# Reading a nanobody interface on a helix-turn-helix protein

The target is a helix-turn-helix domain-containing protein from Nocardiopsaceae.

Target sequence: MTCAPLTRQELEKLPPVLDPPTAGRLLGIGRTTTYSLLAAGAFPAPAFRAGKRWRIPTAGVCHLLGIAYPPPPARETSESHEEEADDTHQ

Starting nanobody, numbered sequentially from its first residue: QVQLQESGGGSVQAGGSLRLSCVASGSILHILASDWYRQAPGKQRELVAGIRGGGFTLYGDFVKGRFTISRDNAKNTVYLQMDSLKPEDTAVYYCAALLLLPNYDIGDYWGHGTQVTVSS

Predicted complex (target, then binder):
């Protein structure tokens, strides 16, 4: 069975910190493999523990994958003072 | 030893179609990202399309819905379906991939490129 691909809308809604299953989904690796990499200290993006839970910064995974995060703002038709710091994405 | 090999290039008339393939061979744990780039003579290399391990796709602005990236994970193969080809699509097309290896190292790998020529 193949997991559904992530959509642009789902990427836009990602929180700034991910749990392992969600980070794994971005990478296309399963939950078991994700936890094995984390436990071995070999997860391919920054990760840290907060208590018993793994916390994986979304920006780190997106940077690895060359995906913009935070997503750039939609083309502004009414912007006047809304400015956001861009991430470097590659 | 890991290698990426492109195929499917060739010559076609404007308005035609081609399908490029990129096969990754060797000992690979997972493909984290796959991209197609192109470079025409005298121009800088530019991203055409990409697909990430989770299925998210990216396209260069010039593609405008004419190309579709897809993959077959069982075959470690990434495809670029190119439709409605224009003479300005003439370039060498390169496959690139971010690979997770069995020793957990990560590396960027590039193919040798395949020529695409679109005649008026």
């Amino acid at each position: 069975m193949t997991c559904a691909p992530l959509t642009r809308q789902e990427l836009e809604k990602l929180p700034p910190v991910l749990d392992p299953p969600t980070a794994g989904r971005l990478l296309g690796i399963g939950r078991t493999t994700t936890y094995s990499l984390l436990a071995a200290g070999a997860f391919p993006a920054p990760a840290f523990r907060a208590g018993k839970r793994w916390r994986i910064p979304t920006a780190g995974v997106c940077h690895l994958l060359g995906i913009a995060y935070p997503p750039p703002p939609a083309r502004e038709t009414s912007e006047s003072h809304e400015e956001e710091a861009d991430d470097t994405h590659q | 030893q890991v290698q990426l090999q492109e195929s499917g290039g060739g010559s076609v008339q404007a308005g035609g179609s081609l399908r490029l393939s990129c096969v990754a061979s060797g000992s690979i744990l997972h493909i984290l990202a796959s991209d197609w780039y192109r470079q025409a003579p005298g121009k800088q290399r530019e991203l055409v399309a990409g697909i990430r391990g989770g299925g998210f796709t990216l396209y260069g602005d010039f593609v405008k819905g004419r190309f579709t990236i897809s993959r077959d994970n069982a075959k470690n193969t990434v495809y670029l379906q190119m439709d409605s080809l224009k003479p300005e699509d003439t370039a060498v097309y390169y496959c690139a991939a971010l690979l997770l290896l069995p020793n957990y190292d990560i590396g960027d790998y590039w193919g040798h490129g395949t020529q695409v020529t679109v005649s008026s």

Both the structures and the binding outcomes described here are calculated, not measured, and only experiments could confirm them.

## The CDR2 side chains at 56 and 58

The first replacement is F56W. In the starting design, which serves as the first baseline, F56 sits in CDR2 and its ring lies against R8, L11 and I67 of the target. With tryptophan there, the design ranks far worse in the predictions, and the baseline stands. The model no longer settles on a trustworthy arrangement of the two proteins, so no new contacts can be read. Tryptophan is larger than phenylalanine, and the likely reason is that this site has no room for the extra bulk.

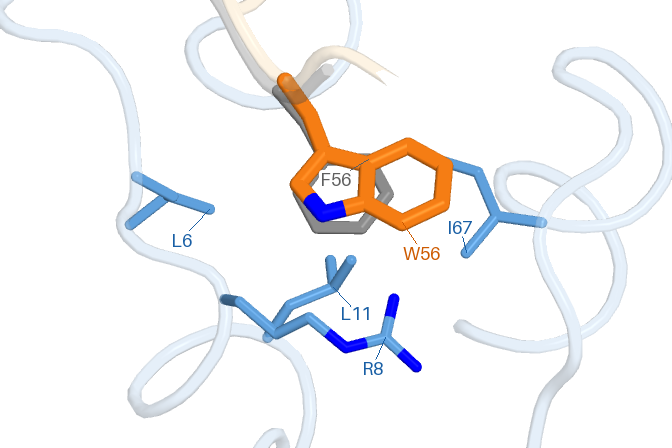
F56W in close-up, with the old side chain in gray, the new one in orange and target residues L6, R8, L11 and I67 in blue. These views use one predicted model apiece and draw its polar contacts as dashes; only those that persist from model to model count as bonds in the text.

Two positions along the same loop, L58F exchanges one hydrophobic side chain for a larger, aromatic one. L58 makes only light contact with the target's G66. This design is a poorer predicted binder than the baseline, which is kept. F58 has no lasting contact with the target, and the whole nanobody settles in a different position. The added size may be what disturbs the fit, since the leucine was contributing little contact of its own.

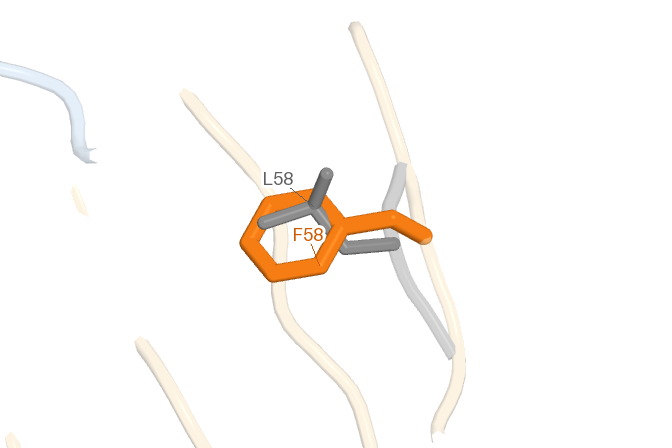
L58F in close-up, with the old binder laid onto the new pose and no target residue near enough to be drawn.

## The CDR3 tyrosine

Y104, in CDR3, rests against L37, A40 and A42 of the target. The replacement Y104W keeps an aromatic ring but makes it bigger. Measured against the baseline, the design ranks worse in the predictions and is not carried forward. W104 still meets L37 and A42 but loses A40, and the nanobody shifts on the target. The larger ring probably fits less neatly beside these small alanines in this version of the binder.

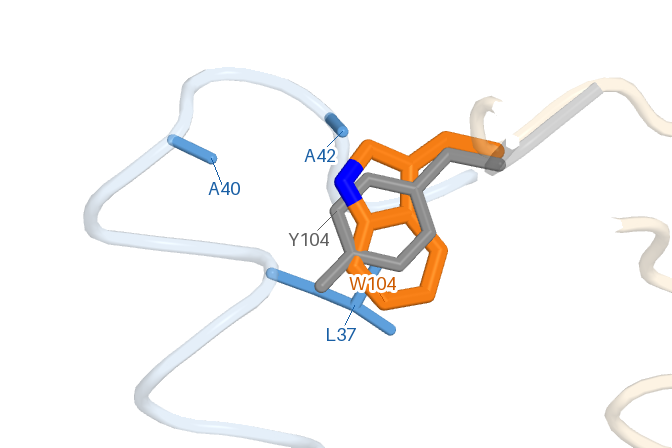
Y104W in close-up, with target residues L37, A40 and A42.

## Position 56 together with position 106

The next design carries two replacements, F56L in CDR2 and I106V in CDR3. F56 touches R8, L11 and I67, while I106 lies against P44. The pair is a better predicted binder than the baseline and replaces it. L56 keeps R8 and I67 but gives up L11, V106 stays against P44, and the backbone of the binder's T57 gains a hydrogen bond to R8. Both new side chains are smaller and still hydrophobic, which seems to suit these surfaces, but the two changes came together and neither can be given the credit.

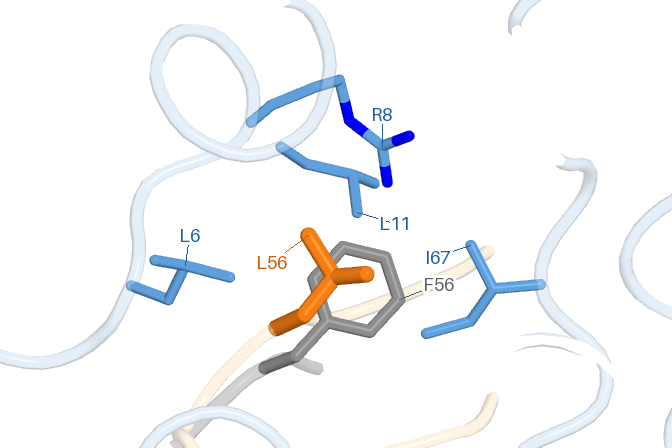
F56L in close-up, with target residues L6, R8, L11 and I67.

## The CDR2 arginine

R52K tests one positively charged side chain against another. In the new baseline, R52 in CDR2 hydrogen-bonds through its side chain to the backbone of L65 and lies along L65 and I67. Lysine makes the design a poorer predicted binder, so arginine stays. K52 retains every one of those contacts, although the T57 backbone bond to R8 disappears. Charge is unchanged, so the difference may lie in arginine's larger, flatter charged group, which has more hydrogen-bonding capacity.

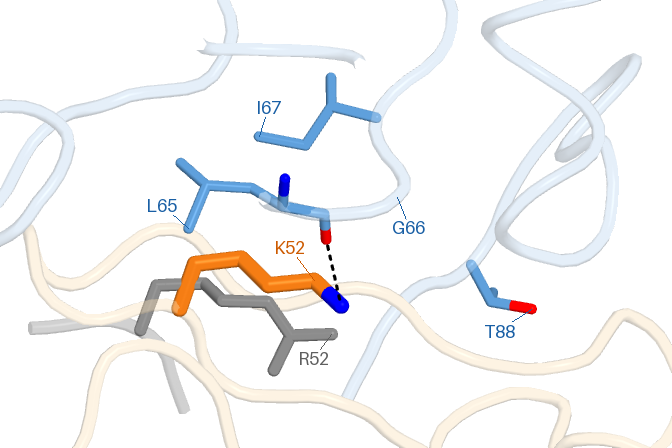
R52K in close-up, with target residues L65, G66, I67 and T88.

## A CDR3 position away from the surface

P102, in CDR3, has no lasting contact with the target, and P102R puts a long, positively charged side chain in its place. The design ranks better in the predictions and becomes the baseline. Yet R102 has no lasting contact either, and the T57 backbone bond to R8 is absent. The contacts do not explain this gain.

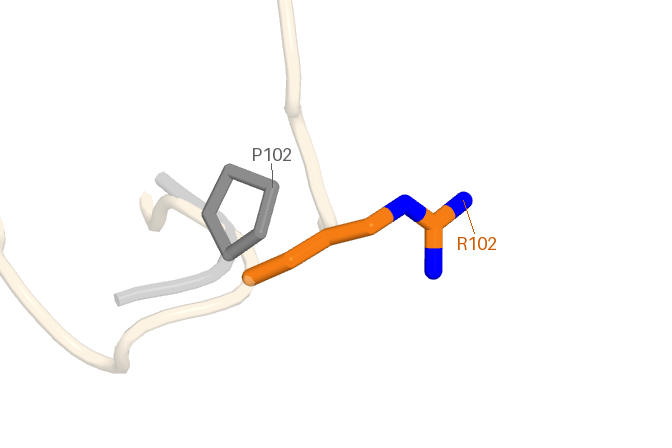
P102R in close-up, with no target residue near enough to be drawn.

## The CDR2 arginine in the new background

With R102 in place, R52K is tried again. R52 has the same role as before, bonding to the backbone of L65 and lying against L65 and I67. Once more the lysine version ranks worse than the baseline in the predictions, and it is dropped. K52 again reproduces the arginine's contacts, while Y104, over in CDR3, loses A40. Seeing the same preference in two backgrounds strengthens the case for arginine's broader charged group, though the local contacts still do not show the cause.

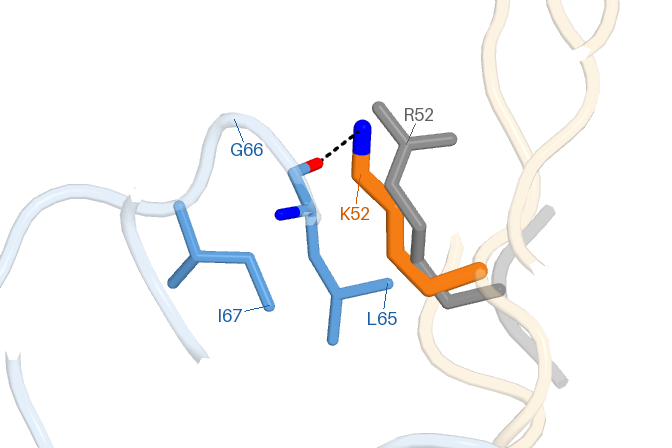
R52K in close-up in the later background, with target residues L65, G66 and I67.

## The CDR2 glycines and a CDR3 leucine

The next design combines G53A in CDR2 with L98F in CDR3. G53 lightly touches L26, L27 and G28, and L98 rests on L64. Together they give a far poorer predicted binder, and the baseline is unchanged. The model finds no dependable arrangement, so the fate of either contact is unknown. Both replacements add bulk at places already close to the target, which could be the trouble, but the pair does not show which one matters more.

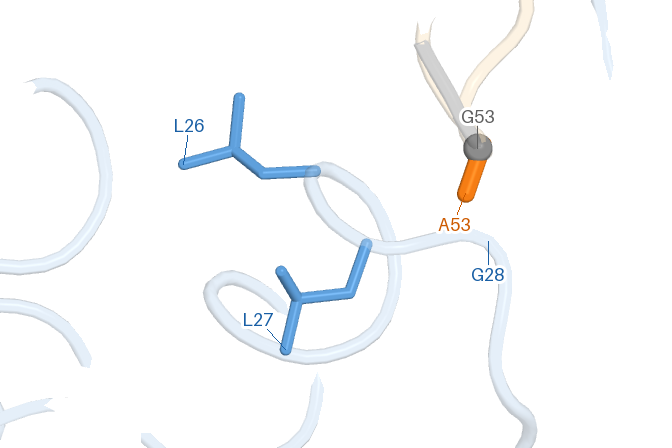
G53A in close-up, with the variant laid onto the earlier design's pose and target residues L26, L27 and G28.

G55D acts on another glycine of the same loop, one that lightly touches the target's P5. Here the design ranks worse than the baseline in the predictions and is set aside. D55 still only grazes P5, and the neighboring G54 loses one of its backbone-to-backbone hydrogen bonds, the one with L26. A negatively charged side chain gains nothing from a nonpolar proline, which probably makes it a poor exchange here.

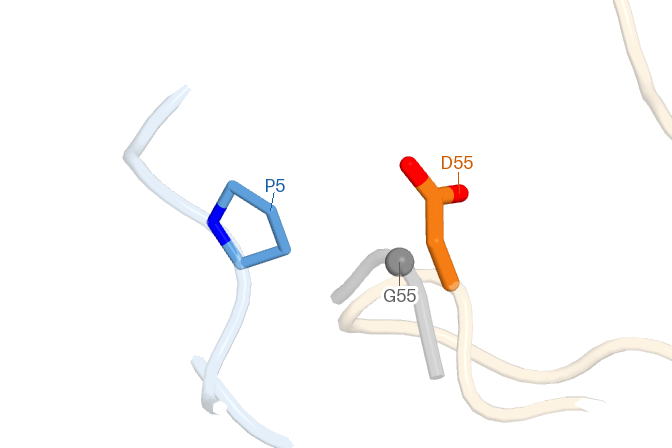
G55D in close-up, with target residue P5.

## Position 56 on its own

L56F puts phenylalanine back at position 56, this time with V106 and R102 present. In the baseline, L56 lies against I67. The phenylalanine design is a poorer predicted binder, and leucine is retained. F56 touches I67 and adds L11, so it makes more contact and still ranks lower. The contacts do not account for that, and they warn against judging a side chain by how many neighbors it reaches.

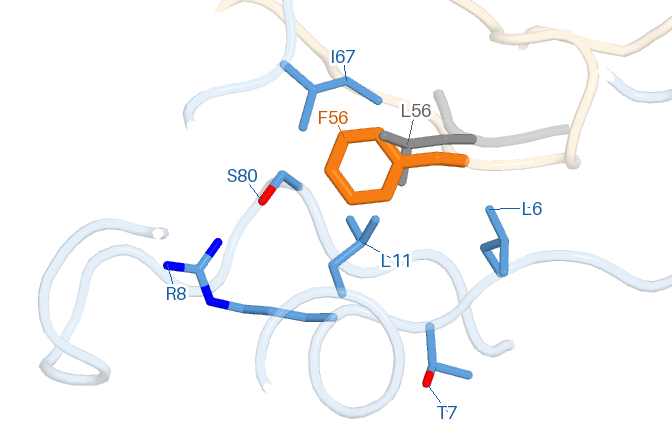
L56F in close-up, with target residues L6, T7, R8, L11, I67 and S80.

## Arginine and glycine changed together

R52N and G55L are introduced as a pair. R52 bonds to the backbone of L65 and lies against L65 and I67, and G55 lightly touches P5. The design ranks far worse in the predictions, leaving the baseline as it was. No reliable arrangement emerges, so the new contacts cannot be described. Asparagine is shorter than arginine and has no charge, so loss of the arginine's hold on L65 is a plausible contributor, but the leucine at 55 could be equally to blame.

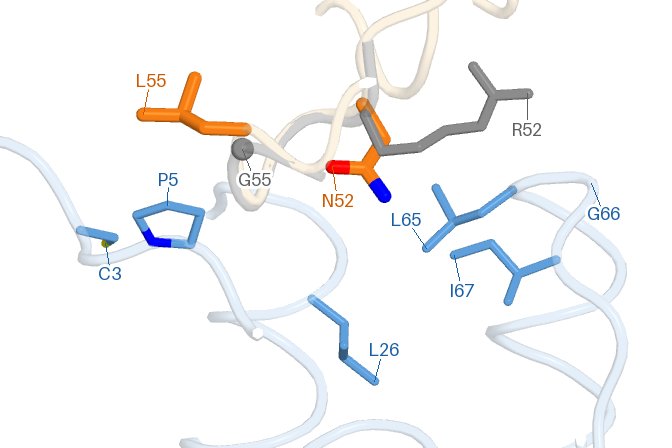
R52N and G55L in close-up, with target residues C3, P5, L26, L65, G66 and I67.

## The CDR1 leucine

L32, in CDR1, sits against the target's L27. L32F widens that hydrophobic contact with an aromatic ring. In the predictions the design ranks about level with the baseline, which is kept. F32 reaches I29 and P44 as well as L27, L56 picks up L6 and T7, and the T57 backbone bond to R8 returns. Why these additions bring no gain is not clear from the contacts, but the site evidently tolerates a larger hydrophobic group.

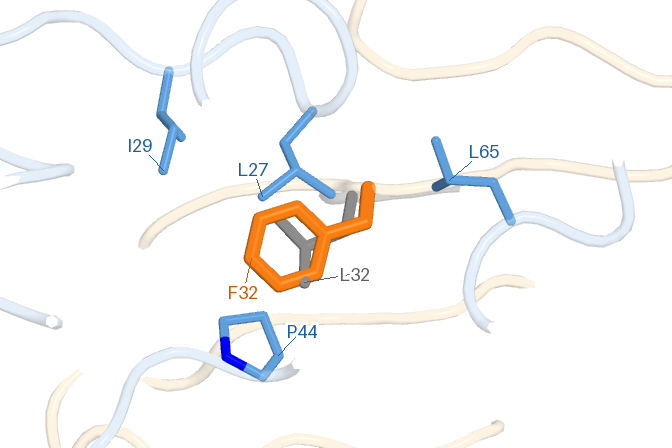
L32F in close-up, with target residues L27, I29, P44 and L65.

## The CDR3 tyrosine in the new background

Y104W now returns in the current baseline, where Y104 lies against S36, L37, A40 and A42. This time the two designs are nearly equal as predicted binders, and tyrosine stays. W104 keeps all four neighbors, including the A40 contact that was lost in the starting background. A large aromatic ring seems acceptable here when the surrounding binder lets it hold the same contacts.

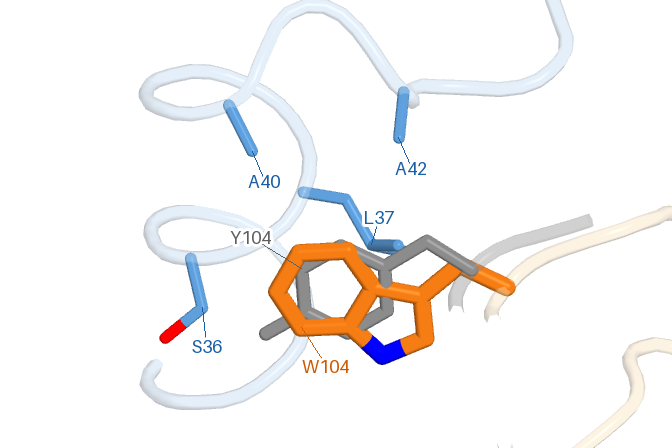
Y104W in close-up in the later background, with target residues S36, L37, A40 and A42.

## CDR1 and the central CDR2 glycine

Another pair joins L32I in CDR1 to G54N in CDR2. L32 rests on L27, while G54 forms backbone-to-backbone hydrogen bonds with L6 and L26. The result is a far poorer predicted binder than the baseline, which remains in place. The predicted arrangement cannot be trusted, so neither contact can be followed. Asparagine adds a polar side chain where glycine has none, and that may crowd the close backbone pairing, although the change at 32 is not separated from it.

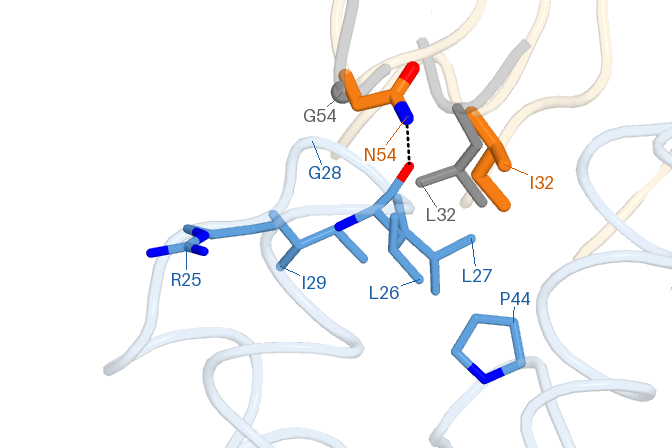
G54N and L32I in close-up, with target residues R25, L26, L27, G28, I29 and P44.

## The CDR1 position facing L64 and L65

A33, in CDR1, has only a slight contact with L65. A33K replaces its small methyl group with a long, positively charged chain. The design ranks better than the baseline in the predictions and takes over from it. The K33 side chain hydrogen-bonds to the backbone of L64 and lies against L65. The added length and the polar end probably account for the gain, by reaching a backbone that alanine could not.

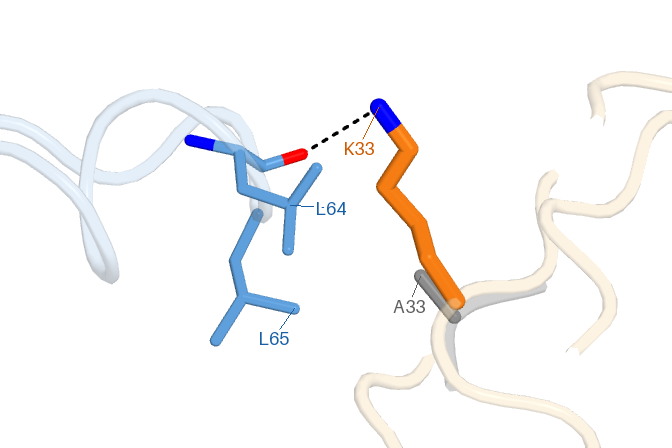
A33K in close-up, with target residues L64 and L65.

## Positions 56 and 106 revisited

With K33 in the baseline, L56F and V106Y are made together. L56 touches R8 and I67, and V106 touches P44. The design proves about equal to the baseline as a predicted binder, so the baseline does not change. F56 keeps R8 and exchanges I67 for L11, while Y106 stays on P44. Aromatic side chains can evidently occupy both places at once, but the contacts do not show whether one offsets the other.

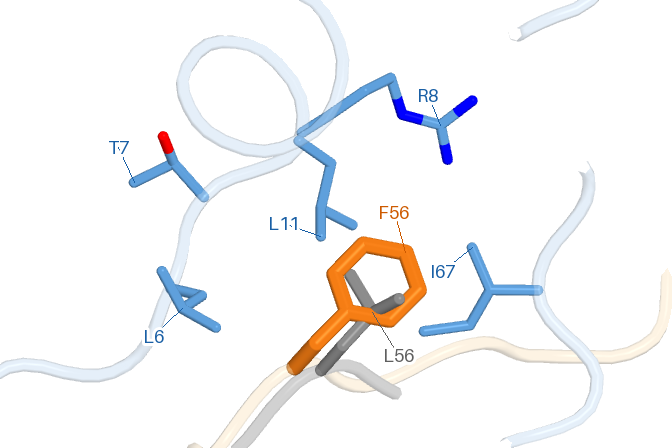
L56F in close-up, with target residues L6, T7, R8, L11 and I67.

## The CDR3 tyrosine without a ring

Y104I removes the aromatic ring that lies against S36, L37, A40 and A42. The design ranks far worse in the predictions, and the baseline holds. I104 touches only L37, the nanobody shifts, and L56 loses R8. Isoleucine is hydrophobic but smaller and has no ring, so it probably cannot cover the surface that tyrosine covers.

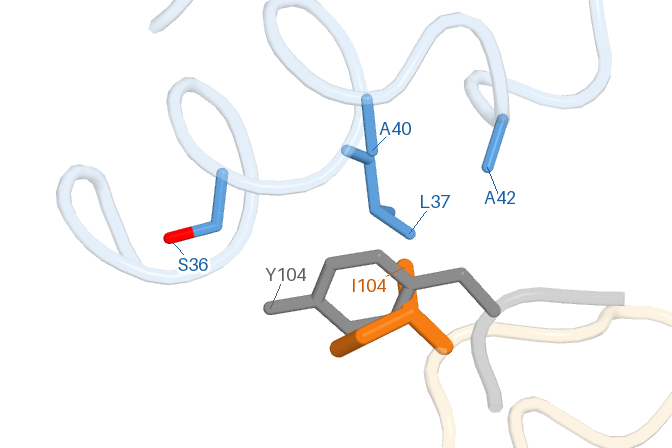
Y104I in close-up, with target residues S36, L37, A40 and A42.

## CDR1 and the CDR3 leucine at 100

L32I and L100D are combined in the next design. L32 lightly touches L27, I29, P44 and L65, and L100 rests on L37. Together they make a far poorer predicted binder, and the baseline is kept. I32 lies against L27, D100 only skims T33 and L37, and the nanobody moves. A negative charge beside a leucine is an unfavorable match and may explain much of the loss, but isoleucine at 32 could share in it.

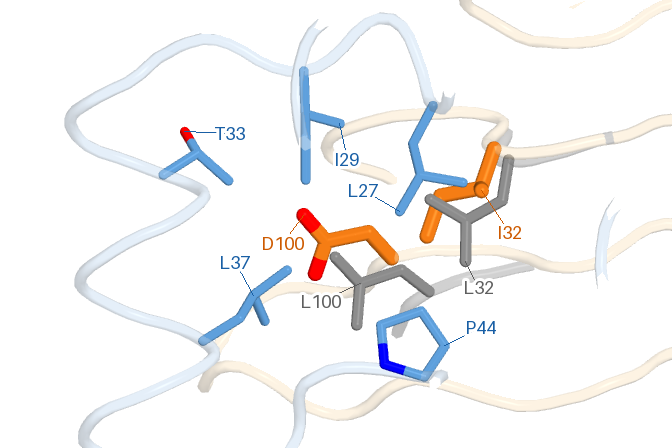
L32I and L100D in close-up, with target residues L27, I29, T33, L37 and P44.

## What this target wants from a binder

The best design overall carries A33K, F56L, P102R and I106V, and it ranks far better than the starting nanobody in the predictions.

Final nanobody sequence: QVQLQESGGGSVQAGGSLRLSCVASGSILHILKSDWYRQAPGKQRELVAGIRGGGLTLYGDFVKGRFTISRDNAKNTVYLQMDSLKPEDTAVYYCAALLLLRNYDVGDYWGHGTQVTVSS

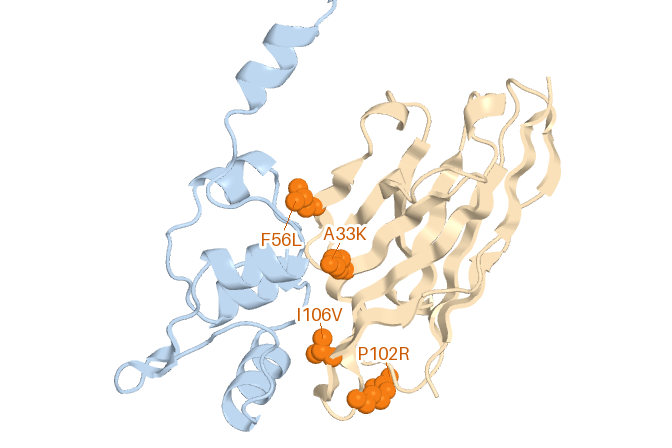
The whole final complex, with the target in pale blue, the binder in pale orange and the side chains that differ from the start as orange spheres.

The predictions favor a binder that covers the target's hydrophobic patches and also bonds to its exposed backbone. Position 104 needs a large aromatic side chain against S36, L37, A40 and A42. Tyrosine is the steady choice, tryptophan depends on the background, and isoleucine is to be avoided. Position 52 favors arginine over lysine at the L65 backbone, and position 33 favors a lysine that can reach L64. H30, never changed, bonds to the backbone of L27 and G28.

Position 56 wants a hydrophobic side chain of moderate size near R8 and I67. Leucine is the safer choice, phenylalanine depends on its surroundings, and tryptophan does badly. Valine at 106 suits P44, though its own effect was never isolated. Position 32 accepts leucine or phenylalanine, while isoleucine was seen only in poor pairs. Leucine is best kept at 58, and also at 98 and 100, where the evidence comes from paired changes.

The glycines at 53, 54 and 55 are best left alone. Aspartate at 55 is unfavorable by itself, and the other glycine replacements were tested only alongside a second change. Arginine at 102 is favored without a visible reason, a reminder that contacts explain only part of the ranking.